Researcher: The nanobody covers a patch of YbgC, a bacterial acyl-CoA thioester hydrolase, made of a short strand and neighbouring loops. Much of it is greasy, with a few charged residues around it. These are the sequences.

Target, YbgC: MIESRSQITVRYAETDMMGIVYHGNYLPWFEVGRTTLLKECGFPYRELESQGYLLPVIELGVKYQRPALYDDTLTIITRLKERPSLRIHLEYEVRRGDELLVTGFTTHVFINKAGEPVRPPATLVARMQELFAP

Starting nanobody: EVQLAESGGGLVEPGGSLRLSCAASGRFFELFLMGWGRQAPGKQRELVATIEFFGLTHYVDSVKGRFTISRDNAKNTVYLQMNSLKPEDTAVYYCNALYDVSSDKIGSSWGQGTQVTVSS

Co-folded model of the target and the binder:
Amino acid sequence: MIESRSQITVRYAETDMMGIVYHGNYLPWFEVGRTTLLKECGFPYRELESQGYLLPVIELGVKYQRPALYDDTLTIITRLKERPSLRIHLEYEVRRGDELLVTGFTTHVFINKAGEPVRPPATLVARMQELFAP
Amino acid sequence: EVQLAESGGGLVEPGGSLRLSCAASGRFFELFLMGWGRQAPGKQRELVATIEFFGLTHYVDSVKGRFTISRDNAKNTVYLQMNSLKPEDTAVYYCNALYDVSSDKIGSSWGQGTQVTVSS
């Protein structure tokens, strides 16, 4: 299992008039976590895009348990529990200290510049085999 | 299988605008990615813009700031607003949709295309 941690502070623009984070704003925070995890594995999104790969979301889910509020400091915990194959599956937790606020997941696929689904880059596959080795 | 029907192509002067539409139909109900590709004479089809189910967009550099992709999930329809058109934008524009078939396969469908010609 590979885990990454990102920290954010909730900004006023991310909340409604009551200071409660809008439910759709967790998705950009999932992106922060995903981008950070991939970068820590050696695959910054900018590099993937320069090599001609896009990584669209095929599926996502979010479960809201407690709201995040303006000026909260949040930890985004992102986990890659299985070695990617055709798909890369990521799981997320959003926490305020020890308090779990939101859980979620995203599943992604790789496409090339022609818009066709492709297998992940060979270098990414090799790296993931190393990271998941017993 | 997903069927795609494009419309909105035509002849326009440089600097002009066009709006393309593409309606999806068939036995599939979740298109996780929709987009537009284009193919100029004698060239390979290239992806121009994409939009994910929840609205995240991506554009190739040559059209950034000029083209805007949007989608209406209730109608399974994707749009491409093309502004500040240049002669190099002349191509057949194809609608594309990606959908989940199985754990081992991602489906990809392309429409029949609509001609866009930018010429004085």

Modeller: Structures and binding effects here all come from computation; none has been measured. In the starting model, the binder's CDR1 and CDR2 cover the target's P56, V57, I58 and L60, while CDR3 reaches the target's R87, V109 and P117. Binder framework residue R45 pairs with the target's E116. This start is the first incumbent.

Researcher: Take L33N with S102K. L33, in CDR1, packs against the target's P56, and S102, in CDR3, hydrogen-bonds to the target's R87 through its backbone. Should this variant be considered a downgrade from the incumbent?

Modeller: Yes, a large one by prediction, so the start remains the incumbent. The model settles on no reliable pose, so there are no new contacts to read. One inference is that polar N33 suits the greasy surface at P56 poorly, and that K102 brings a positive charge close to R87, which is also positive.

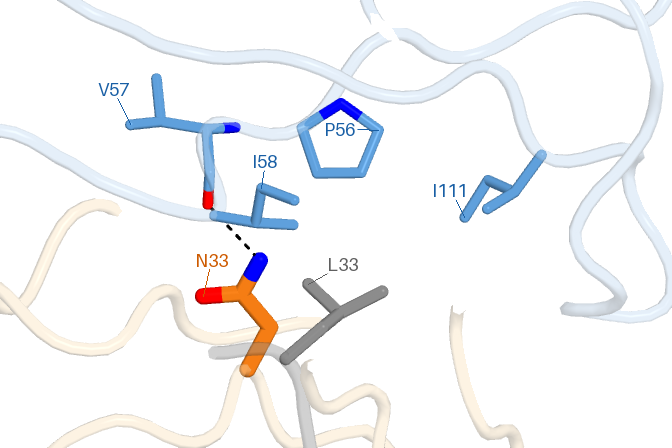
Close-up of L33N near the target's P56, V57, I58 and I111, with the old side chain gray, the new one orange and target residues blue. These views use one predicted model apiece and draw its polar contacts as dashes; the text counts only contacts that most of the models share.

Researcher: Next, L33F, D100Q and S102D together. L33 and S102 are as before; D100, in CDR3, packs on the target's I58 and forms a salt bridge with R87. Would these replacements strengthen the binder's grip?

Modeller: No, the predicted grip is weaker, and the start stays. F33 still packs on P56, but Q100 only grazes I58, E59 and R87, and D102 makes slight contact with R87. F53 and F54 in CDR2 pick up greasy contacts, while F32 loses its packing and R45 its salt bridge. A likely factor is that neutral Q100 can't replace the charge pairing with R87.

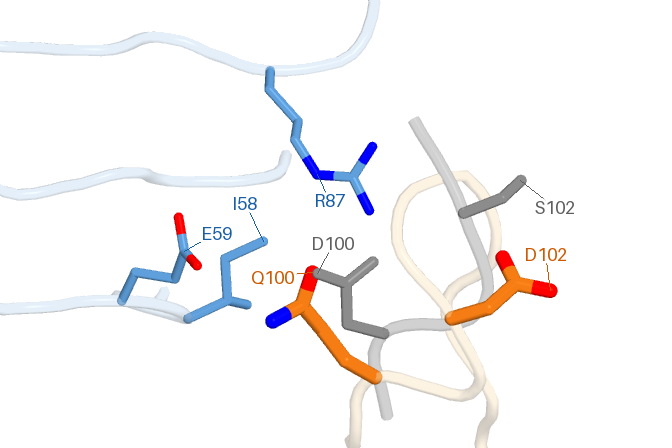
Close-up of D100Q and S102D beside the target's I58, E59 and R87.

Researcher: How does a variant with D100N, S102I and S103I stack up against the incumbent? D100 holds R87 by charge, and S102 and S103 both hydrogen-bond to R87 through their backbones.

Modeller: Behind it, in the predictions, so nothing is carried forward. The pose is too uncertain to give contacts for the new residues. N100 is close to aspartate in size but has no charge, which may matter opposite R87. The two isoleucines came along with it, so the blame can't be divided.

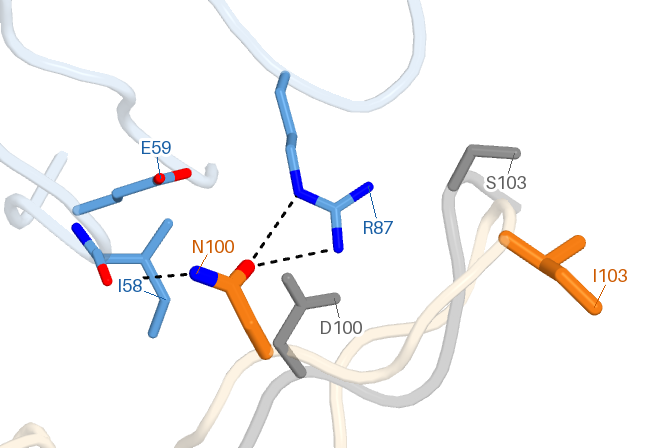
Close-up of D100N and S103I beside the target's I58, E59 and R87.

Researcher: Now F32L with D100I. F32, in CDR1, packs on the target's I58 and V109, and D100 has the R87 salt bridge. Is this a downgrade?

Modeller: Yes, a large one as modelled, and the start is kept. Again no dependable pose emerges. I100 can't pair with R87's charge, and L32 gives up an aromatic ring over a greasy patch; either change could contribute.

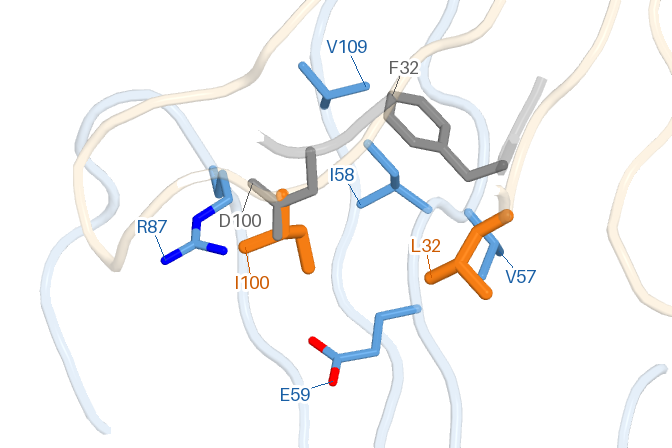
Close-up of F32L and D100I around the target's V57, I58, E59, R87 and V109.

Researcher: Consider E52N, H58M and L98Y. In CDR2, E52 packs on P56 and V57 and hydrogen-bonds to V57's backbone, and H58 packs on L54. In CDR3, L98 packs on P117. Would this trio strengthen the grip?

Modeller: Yes, predicted binding improves plainly, and all three replacements carry forward in a new incumbent. N52 keeps the hydrogen bond to V57's backbone, and M58 reaches both L54 and P56. Y98 packs on I111, G115 and P117 and hydrogen-bonds to G115's backbone. The gains come despite losing R45's salt bridge, D100's packing on I58 and S102's hydrogen bond. Tyrosine probably suits this spot by offering both a ring and a polar group, though the trio was only tried together.

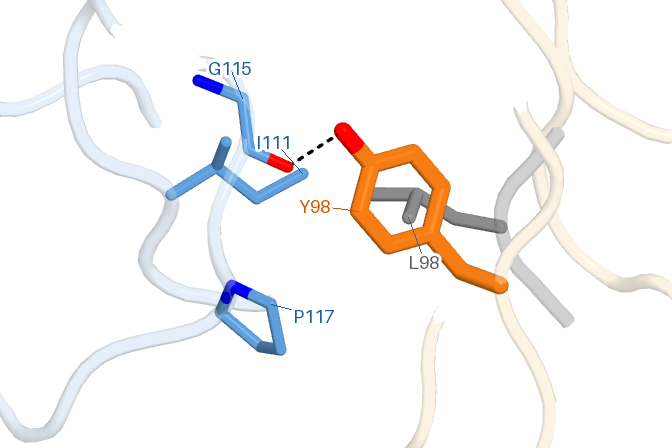
Close-up of L98Y against the target's I111, G115 and P117.

Researcher: From there, L56F and Y98F. L56, in CDR2, packs on the target's L27 and V57; Y98 has the contacts just described. How does this variant stack up?

Modeller: It is predicted to fall behind, so the incumbent stands. F98 keeps its packing on I111, G115 and P117 but loses the hydrogen bond to G115. F56 touches L27 and L60 rather than V57. S102 and S103 regain backbone hydrogen bonds to R87, evidently without making up the difference. The missing hydroxyl on F98 is a plausible cause, but L56F changed too.

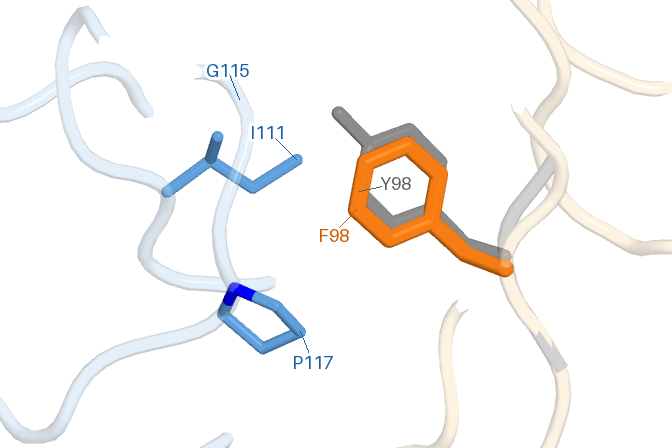
Close-up of Y98F against the target's I111, G115 and P117.

Researcher: Now L33P, F54P and Y98T. L33 packs on P56, F54 in CDR2 lightly touches L60, and Y98 packs on I111, G115 and P117 while hydrogen-bonding to G115. Is it a downgrade?

Modeller: Yes, a large one in the predictions, and the incumbent is unchanged. The whole pose shifts. P33 still reaches P56 and adds I58, and P54 packs on L27, but T98 only skims V109 and P117. F32, L56 and M58 each lose a contact. Threonine is probably too small to fill tyrosine's place, although the two prolines may also have a part.

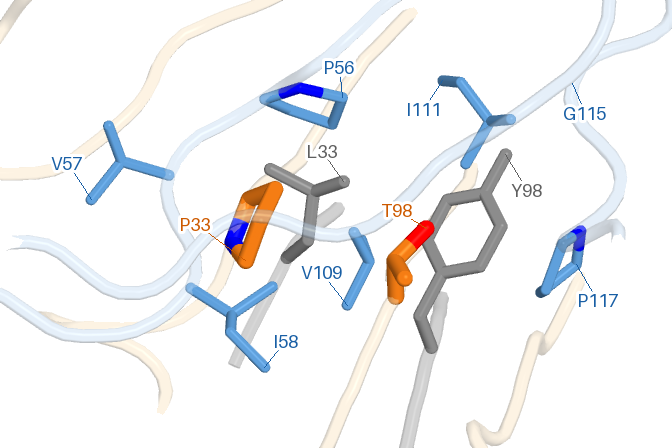
Close-up of L33P and Y98T around the target's P56, V57, I58, V109, I111, G115 and P117.

Researcher: Try D104Y with S108P, both in CDR3. D104 sits loosely near the target's L86 and R119, and S108 packs on P117. Would they strengthen the grip?

Modeller: No, the grip is predicted to be much weaker, and neither is kept. No trustworthy pose comes out, and the old contacts don't explain so large a drop, since D104 contributed little.

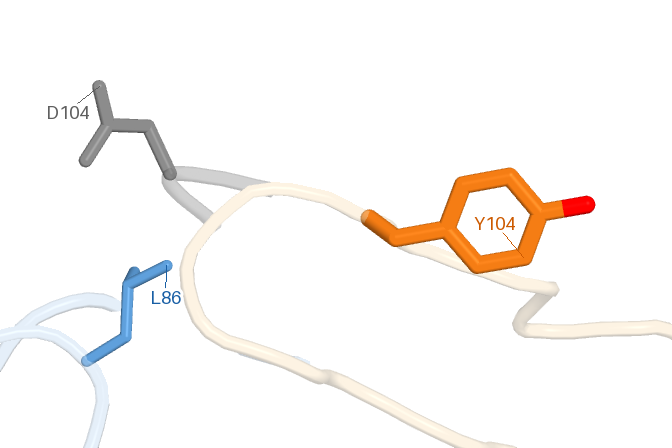
Close-up of D104Y near the target's L86, with the variant laid onto the incumbent's pose.

Researcher: Then F54Q, I106F and G107T. F54 barely meets L60; I106, in CDR3, packs on L86, R87, V109 and P117; neighbouring G107 has no steady contact. How does the variant compare with the incumbent?

Modeller: Ahead of it, by a plain predicted margin, so these three join the earlier replacements in a new incumbent. Q54 packs on L60 and hydrogen-bonds to its backbone. F106 concentrates on V109 and P117, and T107 just brushes P117. R45 recovers its salt bridge with E116, N52 now packs on I58, and F53 packs on E59. Q54's polar group probably helps by meeting the exposed backbone at L60, but the share due to each replacement is unknown.

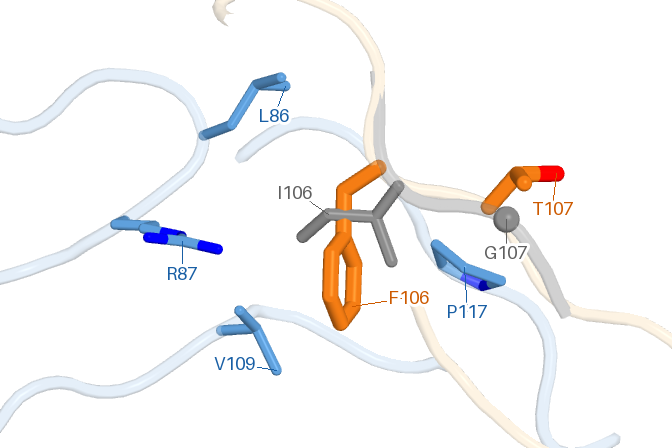
Close-up of I106F and G107T near the target's L86, R87, V109 and P117.

Researcher: What about L33G with F106L? L33 packs on P56, and F106 on V109 and P117. Is that a downgrade from the new incumbent?

Modeller: Yes, a large predicted one, so the incumbent holds. The model finds no pose worth reading. Both replacements remove greasy bulk, G33 the whole side chain and L106 the aromatic ring, which probably leaves the patch less well covered.

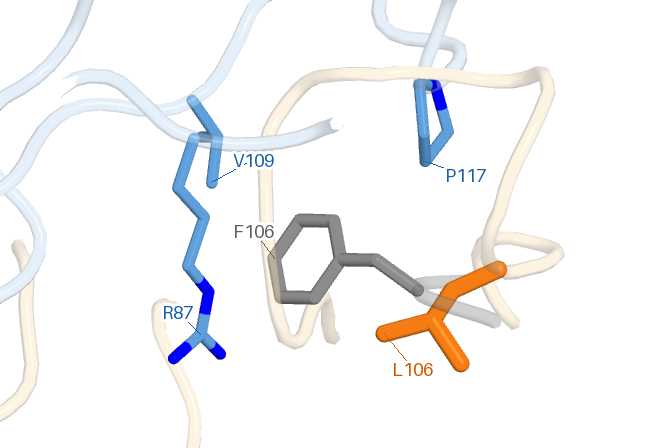
Close-up of F106L near the target's R87, V109 and P117, with the variant laid onto the incumbent's pose.

Researcher: Now L56Y and S108A. L56 packs on the target's V57 and L60; S108 hydrogen-bonds to E116 and packs on P117. Would this pair strengthen the grip?

Modeller: Yes, binding is predicted to be plainly stronger, and both replacements enter the incumbent. Y56 packs on L27, V57 and L60 together, while A108 keeps P117 but gives up the hydrogen bond to E116. The larger aromatic side chain probably covers more of this greasy corner, though S108A was not tested apart from it.

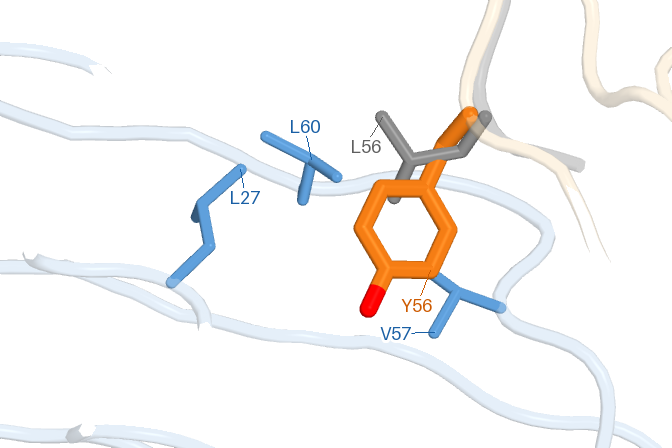
Close-up of L56Y among the target's L27, V57 and L60.

Researcher: Take L33P, Y56S and T107Y. L33 packs on P56, Y56 on L27, V57 and L60, and T107 only brushes P117. How does this stack up?

Modeller: Far behind, as computed, so the incumbent stays. S56 retains only faint contact with V57 and L60, P33 swaps P56 for I58, and Y107 touches P117 no more firmly than threonine did. N52 also loses its hydrogen bond to V57, while S102 and S103 regain theirs to R87. Small, polar S56 is a likely weakness on this greasy surface, with L33P a possible second.

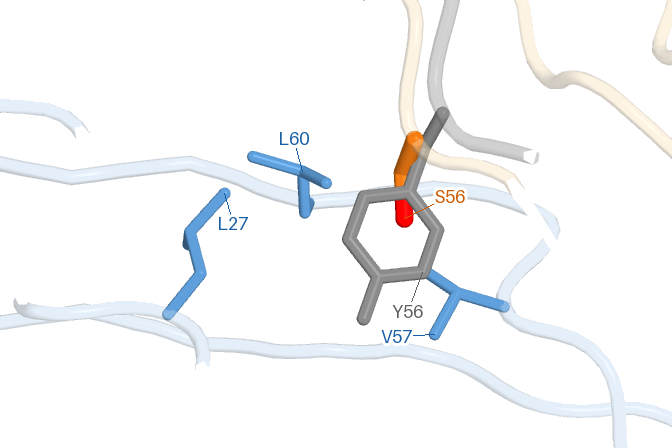
Close-up of Y56S among the target's L27, V57 and L60.

Researcher: And F53Y with D100P? F53, in CDR2, packs on the target's E59, and D100 makes the salt bridge with R87. Is it a downgrade?

Modeller: Yes, a large one according to the model, and neither is adopted. The pose is again unreliable. P100 has no charge to offer R87, which may explain much of the loss; what F53Y does can't be separated out.

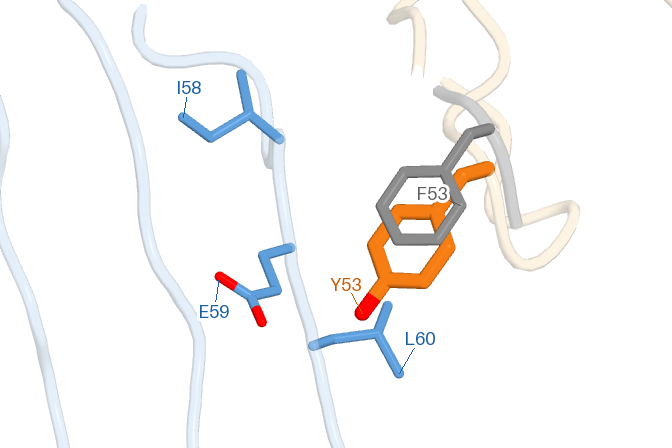
Close-up of F53Y near the target's I58, E59 and L60.

Researcher: Next, F53P and Y56W. F53 packs on E59, and Y56 spans L27, V57 and L60. Would these strengthen the grip?

Modeller: No, the grip is predicted to weaken, and the incumbent remains. W56 keeps L27 and L60 but loses V57, and P53 leaves E59 for a glancing touch on I58. Extra aromatic size at 56 evidently doesn't guarantee broader contact, but F53P may be the larger problem.

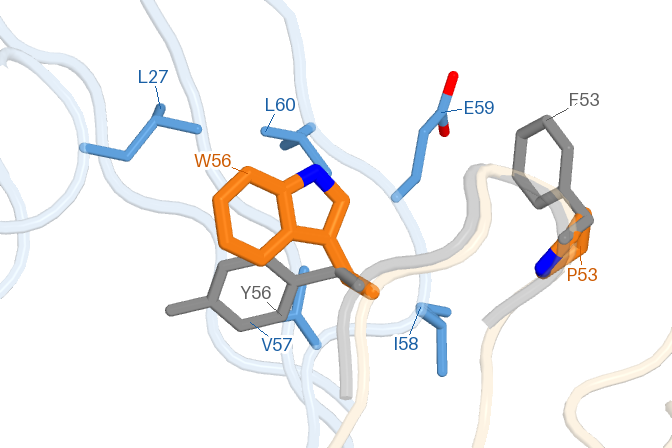
Close-up of F53P and Y56W around the target's L27, V57, I58, E59 and L60.

Researcher: Then F32I, N52A and Y98I. F32 packs on I58; N52 packs there too and hydrogen-bonds to V57's backbone; Y98 packs on I111, G115 and P117 and hydrogen-bonds to G115's backbone. How does this compare?

Modeller: Behind the incumbent, in the predictions, so it is set aside. I32 makes only loose contact, A52 keeps I58 but not the hydrogen bond, and I98 keeps only P117. N96 takes up a hydrogen bond to G115's backbone, yet F53 loses E59 and Q54 loses its packing on L60. The greasy replacements can't make the side-chain hydrogen bonds that N52 and Y98 supplied, a likely part of the loss.

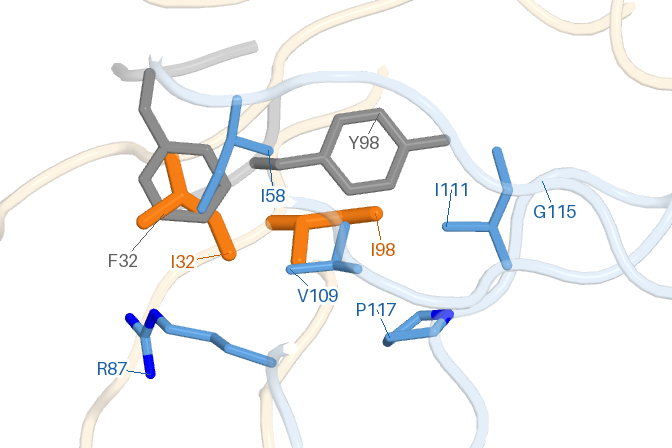
Close-up of F32I and Y98I around the target's I58, R87, V109, I111, G115 and P117.

Researcher: Now Q54F and F106I, which restore the starting residues at both positions. Q54 packs on E59 and L60 and hydrogen-bonds to L60's backbone; F106 packs on V109 and P117. Is this a downgrade?

Modeller: Yes, a large one by prediction, and Q54 and F106 stay. F54 finds no steady partner, whereas I106 packs on L86, V109 and P117. N52 and F53 also lose their packing on I58 and E59. Since I106 is still well packed, losing Q54's polar contact looks the likelier cause, though the pair doesn't prove it.

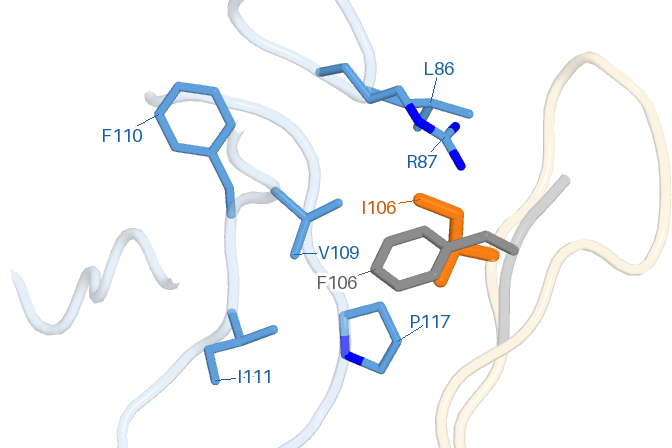
Close-up of F106I near the target's L86, R87, V109, F110, I111 and P117.

Researcher: Finally, F32G, L33Y and F53L. F32 packs on I58, L33 on P56, and F53 on E59. Would they strengthen the grip?

Modeller: No, the predicted grip is much weaker, and the incumbent is unchanged. Y33 packs on P56 and I58, but G32 barely meets the surface and L53 has no steady contact. N52 and Y98 lose their hydrogen bonds to V57 and G115. Removing the ring at 32 probably uncovers part of the greasy patch, though three positions changed at once.

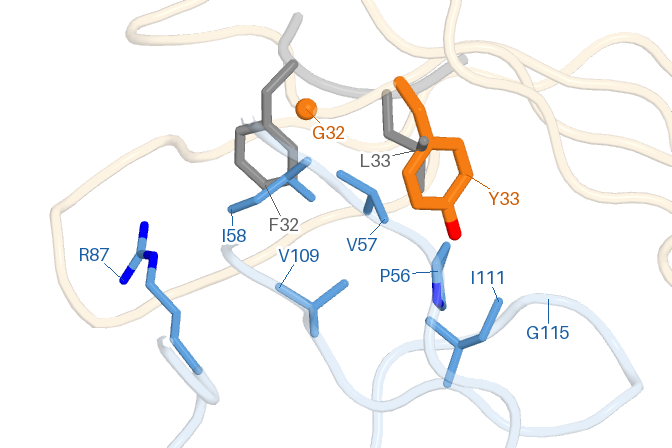
Close-up of F32G and L33Y around the target's P56, V57, I58, R87, V109, I111 and G115.

Researcher: Which design is best overall?

Modeller: The incumbent that gained L56Y and S108A. It is predicted to bind far better than the start, and its modelled interface is confident.

Final nanobody: EVQLAESGGGLVEPGGSLRLSCAASGRFFELFLMGWGRQAPGKQRELVATINFQGYTMYVDSVKGRFTISRDNAKNTVYLQMNSLKPEDTAVYYCNAYYDVSSDKFTASWGQGTQVTVSS

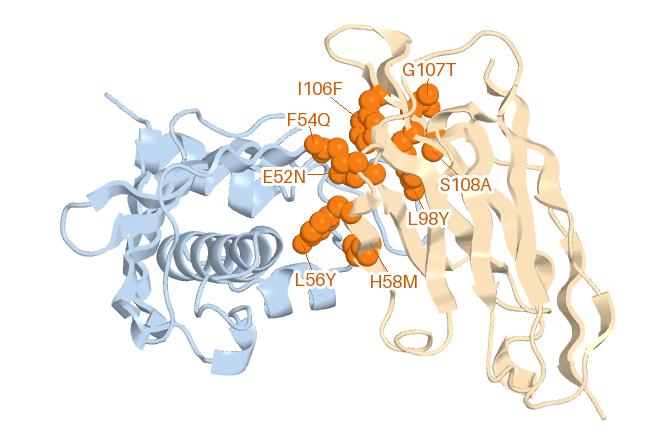
The whole final complex, with the target pale blue, the binder pale orange and the side chains that differ from the start shown as orange spheres.

Researcher: So what does this target want from a binder?

Modeller: The predictions favor greasy side chains over the central patch, with polar groups where the target's backbone can be reached. In CDR1, they favor F32 over I58 and L33 against P56. Every replacement tried at either position sat in a losing variant, even F33 and Y33, which kept P56, but always alongside other changes.

In CDR2, Y56 suits L27, V57 and L60 better than small, polar serine appears to, and M58 covers L54 and P56. N52 and Q54 add hydrogen bonds to the backbones of V57 and L60. F53 is best left alone on present evidence, since tyrosine, proline and leucine all appeared in weaker variants.

In CDR3, position 98 favors tyrosine, which combines packing on I111, G115 and P117 with a hydrogen bond to G115. D100 should keep its negative charge for R87: glutamine, asparagine, isoleucine and proline all came with losses. F106 fits V109 and P117, though its advantage over isoleucine is not isolated. A108 is compatible with the best design, while proline there came with an unreliable pose.

In the framework, R45 and W110 engage E116, and L47 packs on I111 and G115; none of these was varied, so keeping them is the cautious choice. What to avoid is losing charge opposite R87, shrinking the side chains over the greasy patch, or giving up the polar groups that meet the backbone. Because replacements were always combined, these are leanings from predictions, not settled rules.